# Tuning a minibinder against an SCP2 domain

A methionine on a target helix lay at the heart of this site, surrounded by phenylalanine and leucine side chains from the starting binder. The target was an SCP2 domain-containing protein from Candidatus Lokiarchaeota, and the binder was an 80-residue helical miniprotein. All structures and binding outcomes here were computed, not measured.

Target sequence: MSFPKTEVRRGFAGMLWMQMERLNRNDKFKELYKDAKLTILYNLTDQPYGALIIVDKGTINVKHVKNDKETLKNQKVDASMSCRAELFFVLGGGQMSKIRMMGKMLTGKLKIKGAKKMQELQKIMALLG

Starting binder: SDFGENYNEDFKEILEKAKKDPKKLEKFLKDLIKEIKKDIKDDDTKITKEQILENFEKFMFEEIDIDDEDLYEKFKKLLL

Computed backbone of the complex, before any changes:
Amino acid sequence: MSFPKTEVRRGFAGMLWMQMERLNRNDKFKELYKDAKLTILYNLTDQPYGALIIVDKGTINVKHVKNDKETLKNQKVDASMSCRAELFFVLGGGQMSKIRMMGKMLTGKLKIKGAKKMQELQKIMALLG
Amino acid sequence: SDFGENYNEDFKEILEKAKKDPKKLEKFLKDLIKEIKKDIKDDDTKITKEQILENFEKFMFEEIDIDDEDLYEKFKKLLL
């Protein structure tokens, strides 16, 4: 017996999609980002999957992405954040001091690339509020 | 809204203020070393102190545009 396997948005990516998908029905987002192209990777280093956020011509999609070196290497992204899942949620709660964050960066536990493009994602997320 | 965007600006401001007062700079570096030691202790990460020192130099020079050999040597002394 077999049936089609659908791997659209599970776990972390599914959680992000549940928060972000309504942007596709937000008229302000669609107008402001009608010409935008932005791809951001959230890499959860201790999980089998992370999330790829894709803003393209007034639409947003969230894909789950397998956490293996070859798959991540082939992702062309404008920005990324890499850390363990627990750290991601602490950061999302806004409760980390700047000294502690710097320590995480210096020890390699938090890796951020493309900080200015991360800012653009934060502006997009603010439209949900 | 300022999570990823402002961390570099905040770090430069904090460090520039701390550099004006030797006691504040020493406290900042000691607090930073404390957090680093917690992170090293807490995992099986194989990052070395030499790699952390290199990361510090790169962050100061490349990310927040601070080229300060005295700051580097103070951090190195406290780390090692």

That methionine, target M102, shared a nonpolar patch with I99, M101, M105 and L106, bordered by lysines. Each trial made swaps in the baseline, the best binder so far.

## Trial 1: F3Y/F11L/I47E/F56P

Binder F3 touched target M81 and L91, F11 and F56 shared target M102, and I47 met target T107. The swaps were predicted to destabilize the complex severely, and no reliable pose emerged. Proline probably disrupted the binder's third helix, though its effect was not isolated.

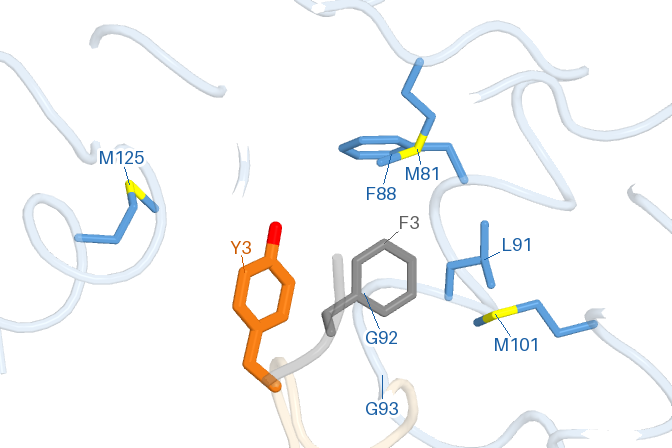
F3Y overlaid on the earlier pose near target M81, L91 and M101, with the old side chain gray, the new one orange and target residues blue. In every panel, a dashed line is a polar contact in that particular model; only those that persist from model to model count as bonds in the text.

## Trial 2: G4E/N55M

Binder G4 grazed target A115 and M118, while N55 hydrogen-bonded to the backbone of target L106. The predicted effect was negative. Methionine kept the packing against L106 but lost the hydrogen bond, which may have contributed to the accompanying shift in pose.

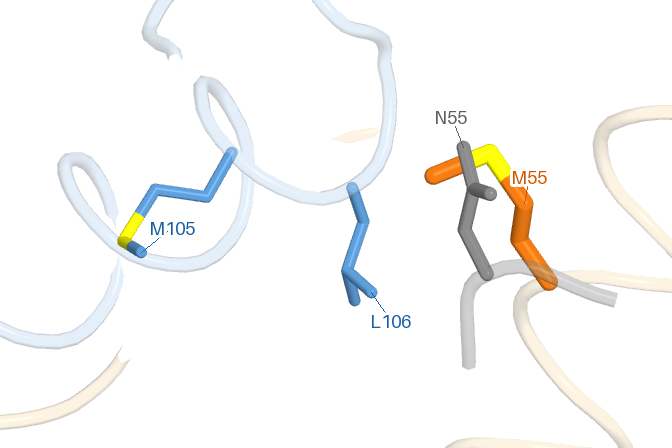
N55M beside target M105 and L106.

## Trial 3: E5A/F11Y/I36L/D39W

Binder E5 brushed target Q119, F11 and I36 covered the nonpolar patch, and D39 bonded to target K104, T107 and K109. This variant underperformed in silico. W39 kept those neighbours without the salt bridge or hydrogen bonds, a loss that perhaps outweighed Y11's new bonds to the target backbone.

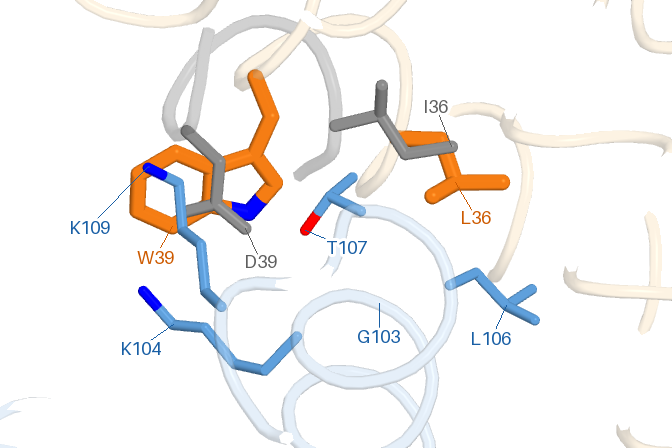
D39W and I36L near target K104, L106, T107 and K109.

## Trial 4: F28N/I47E

Binder F28 lay against target I99 and M102, and I47 against target T107. The pair was predicted to be damaging. E47 gained a backbone hydrogen bond to T107, but N28 no longer reached M102. Small, polar asparagine likely covered the patch poorly.

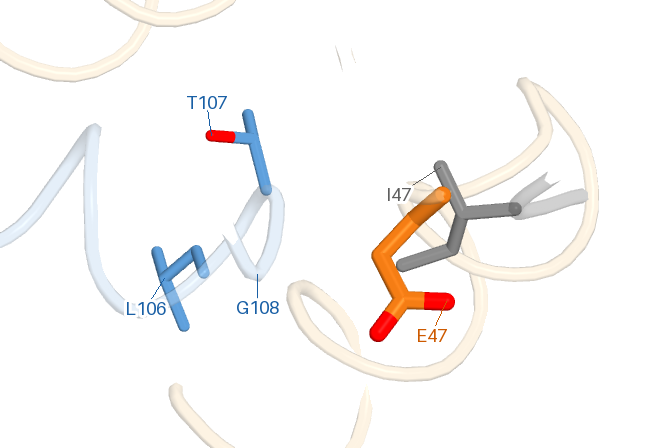
I47E beside target L106, T107 and G108.

## Trial 5: F3L/Y7W/F11M/L15V

Binder F3 contacted target M81 and L91; Y7, target M101, M105, I112 and A115; and F11, target K98, M101 and M102. L15 had no steady partner. The combination outperformed in silico and became the baseline.

L3 additionally reached target M101 and Q122, W7 and M11 kept their predecessors' partners, and V15 grazed target M102. A broader ring beside a flexible methionine may have fitted this surface better, but no single swap could be credited.

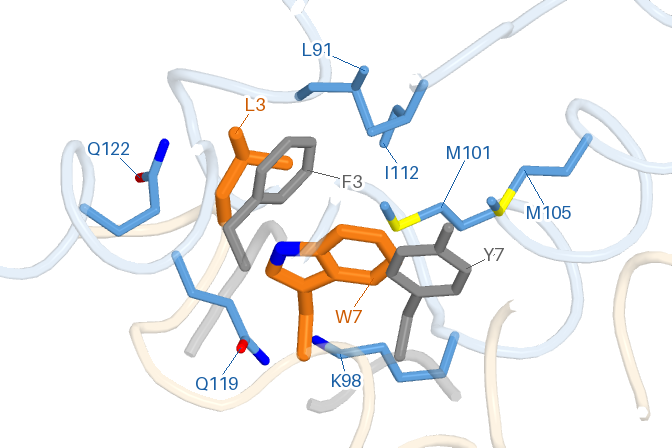
F3L and Y7W among target L91, M101, M105, I112 and Q122.

## Trial 6: L3I/L32D

Binder L3 sat among target M81, L91, M101 and Q122, while L32 covered target M102 and L106. The predicted effect was strongly negative. The binder moved, and D32 hydrogen-bonded to target S97 instead. The cost of burying a charge plausibly drove it off leucine's former partners.

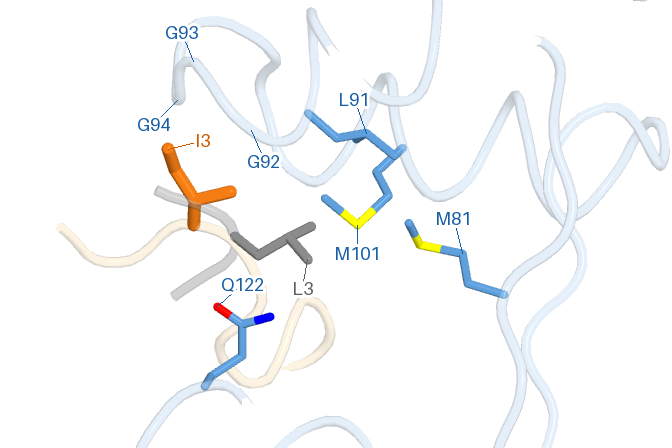
L3I near target M81, L91, G92 and Q122.

## Trial 7: W7Y/M11Q

Binder W7 and M11 shared target M101, with W7 extending to target M105, I112 and A115. Replacing them was predicted to destabilize the complex. Y7 merely brushed target Q122, and Q11 retained only target M102. Since tyrosine had packed well in the starting design, polar glutamine may have loosened this cluster.

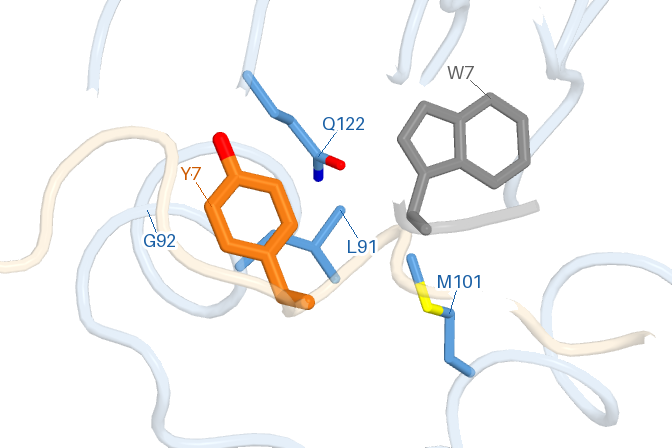
W7Y near target L91, M101 and Q122, with the old binder overlaid on the new pose.

## Trial 8: W7M/I14W/E35Y/D43Q

Binder W7 occupied its site by target M101, I14 touched target K98, E35 met target R100, and D43 paired with target K109. The variant underperformed badly in silico. In a shifted pose, M7 touched only target M102 and Q43 disengaged, although W14 and Y35 reached target I99. Losing both the ring and the salt bridge probably hurt.

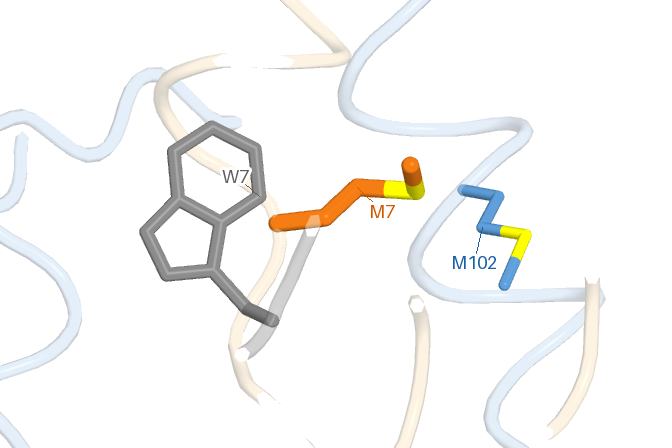
W7M beside target M102, with the old binder overlaid on the new pose.

## Trial 9: L3I/I14W

Binder L3 nestled by target M81 and L91, and I14 rested on target K98. These swaps were predicted to be damaging. I3 lost steady contact, while W14 moved to target I99. Tryptophan's bulk may have disturbed nearby binder M11, which lost target M101.

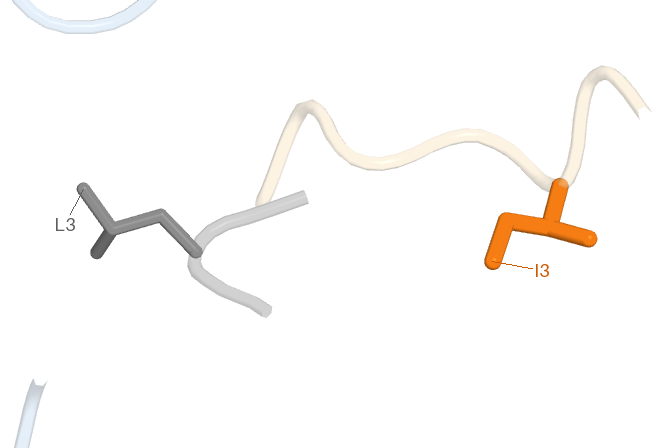
L3I with the old binder overlaid on the new pose and no target residue close enough to draw.

## Trial 10: G4Y/D43Y

Binder G4 skimmed target Q122, and D43 formed a salt bridge with target K109. The prediction was negative. Y4 reached target K123 and Y43 lay against target R84 and K109, but this packing apparently could not replace the charge pair or glycine's flexibility.

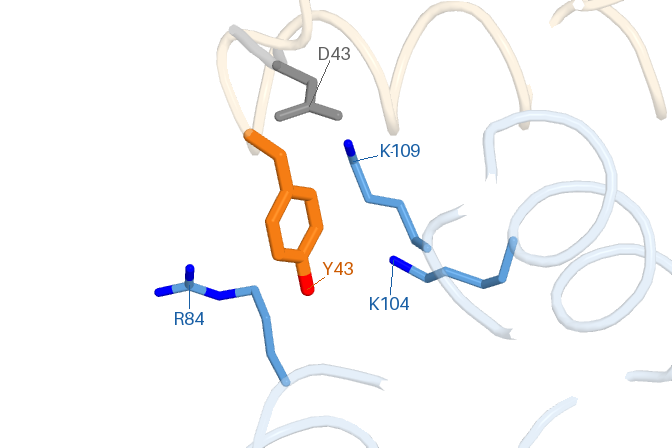
D43Y among target R84, K104 and K109.

## Trial 11: L32R/E63R

Binder L32 covered target M102 and L106, whereas E63 only grazed target I112 and A115. The arginines were predicted to be severely damaging, leaving no dependable pose. Together with the L32D trial, this suggested that position 32 suited neither charge, although both trials included another swap.

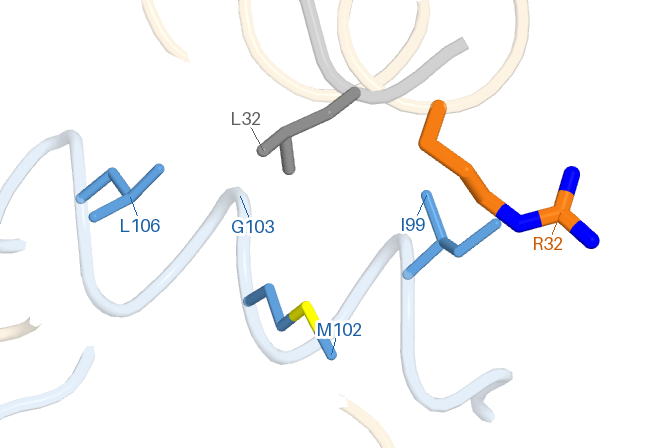
L32R overlaid on the earlier pose near target I99, M102 and L106.

## Trial 12: L3I/I47M

Binder L3 packed around target L91, and I47 touched target T107. The pair was predicted to be tolerated, with essentially no change, so the baseline stayed. M47 added target G108, but I3 disengaged and W7 changed partners as the pose moved. The contacts did not explain the neutral result.

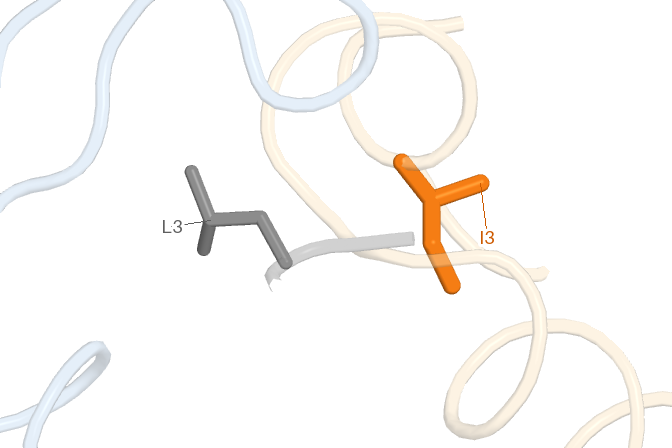
L3I with the old binder superimposed on the new pose and no target residue within drawing range.

## Trial 13: D2N/I36V

Binder D2 touched target G92 and G94, while I36 met target L106 and T107. The swaps were predicted to stabilize the complex, and both were carried forward. N2 kept G92, V36 kept both partners, and binder L32 and E35 gained target I99. The smaller valine may have let the second helix settle, though removing the charge at position 2 could also have mattered.

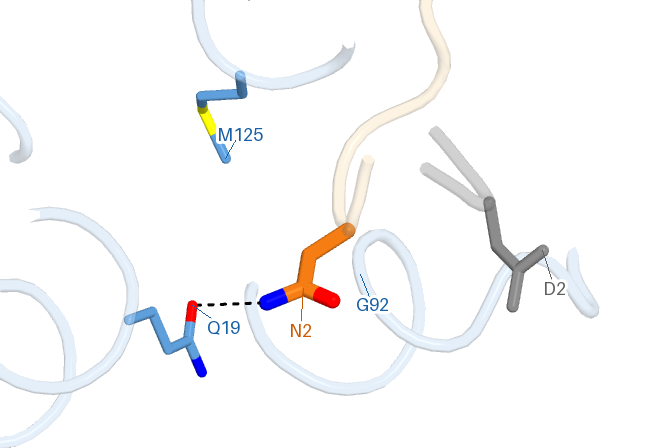
D2N near target Q19, G92 and M125, with the old binder overlaid on the new pose.

## Trial 14: S1N/L3I/D10N/V36T

Binder S1 hydrogen-bonded to target Q122, L3 touched target M81, L91 and Q122, D10 grazed target K98, and V36 met target L106 and T107. A large negative effect was predicted. N1 and I3 moved to target G92 and F88 respectively, N10 leaned on K98, and T36 lost T107. Either the rearranged terminus or a hydroxyl beside the nonpolar patch could have contributed.

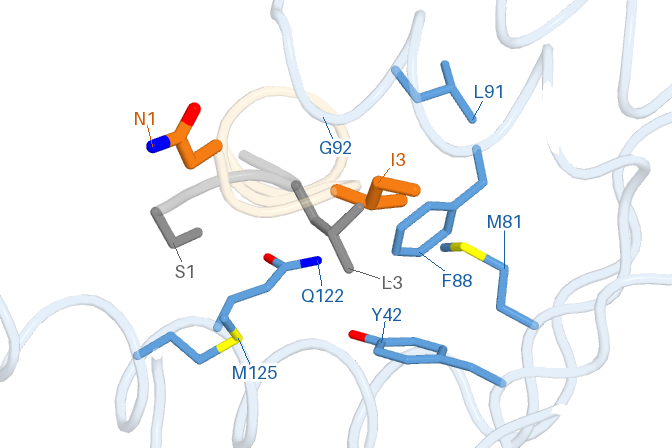
L3I and S1N near target F88, L91, G92 and Q122.

## Trial 15: N8S/E9D

Binder N8 hydrogen-bonded to target Q119, which E9 only brushed. The variant underperformed in silico. D9 gained hydrogen bonds to Q119, but S8 made little contact, the pose shifted, and binder W7 lost target M101. Serine was perhaps too short to brace this end of the helix.

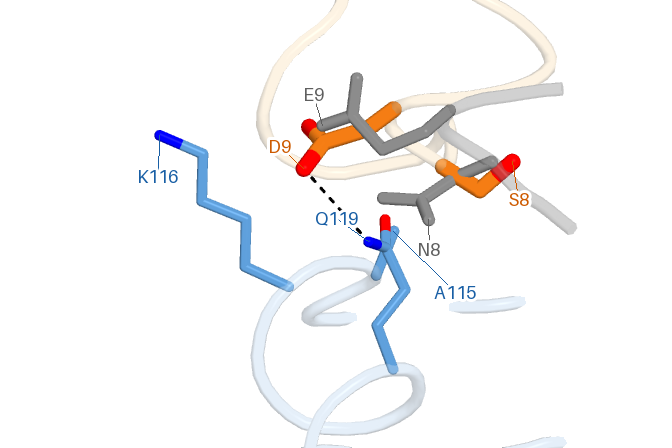
N8S and E9D beside target A115, K116 and Q119.

## Trial 16: N8R/E9D

Again, binder N8 began bonded to target Q119, with E9 scarcely touching it. This pair was predicted to be advantageous and entered the baseline. R8 lay along target A115, K116 and Q119 despite the lysine's like charge, and binder W7, R8 and D9 all hydrogen-bonded to Q119.

Because the preceding trial also contained E9D, the difference between the two variants traced to arginine versus serine. Its long side chain probably supplied the missing packing.

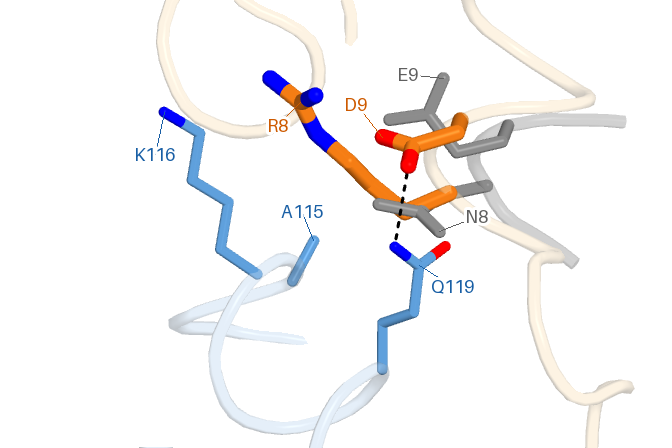
N8R and E9D beside target A115, K116 and Q119.

## The resulting design

The overall best design carried D2N/F3L/Y7W/N8R/E9D/F11M/L15V/I36V. It far outperformed the start in silico, with a confidently modelled interface.

Final binder: SNLGENWRDDMKEIVEKAKKDPKKLEKFLKDLIKEVKKDIKDDDTKITKEQILENFEKFMFEEIDIDDEDLYEKFKKLLL

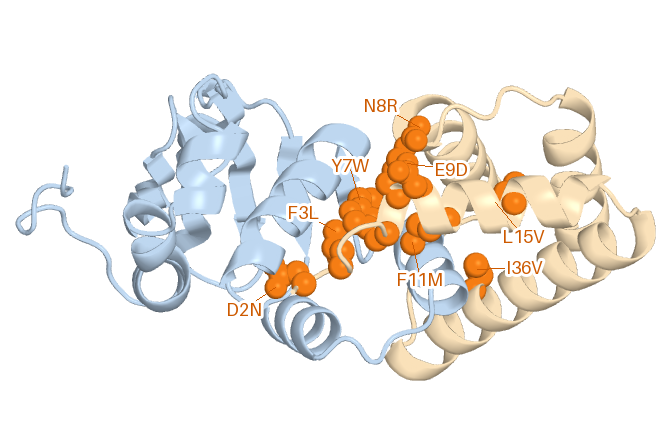
The final complex, with the target pale blue, the binder pale orange and changed side chains as orange spheres.

## What this target wants

The predictions favored nonpolar cover for the target's methionine-rich patch. Binder W7 supplied a broad ring against target M101, M105 and I112, with flexible M11 alongside. Binder F28, L32, V36, F56 and F59 covered the stretch from target I99 to T107, while L3 reached target M81 and L91.

Around that core, the predictions favored matched polar groups: acidic D39 and D43 facing the target lysines K104 and K109, an N55 amide bonding to the target L106 backbone, and long R8 with short D9 at target Q119.

They argued against charge at binder position 32, small or flexible polar residues at 11, 28 and 36, aromatics replacing D39 or D43, tryptophan at 14, and proline in the third helix. These cautions remained inferences, since every trial combined swaps.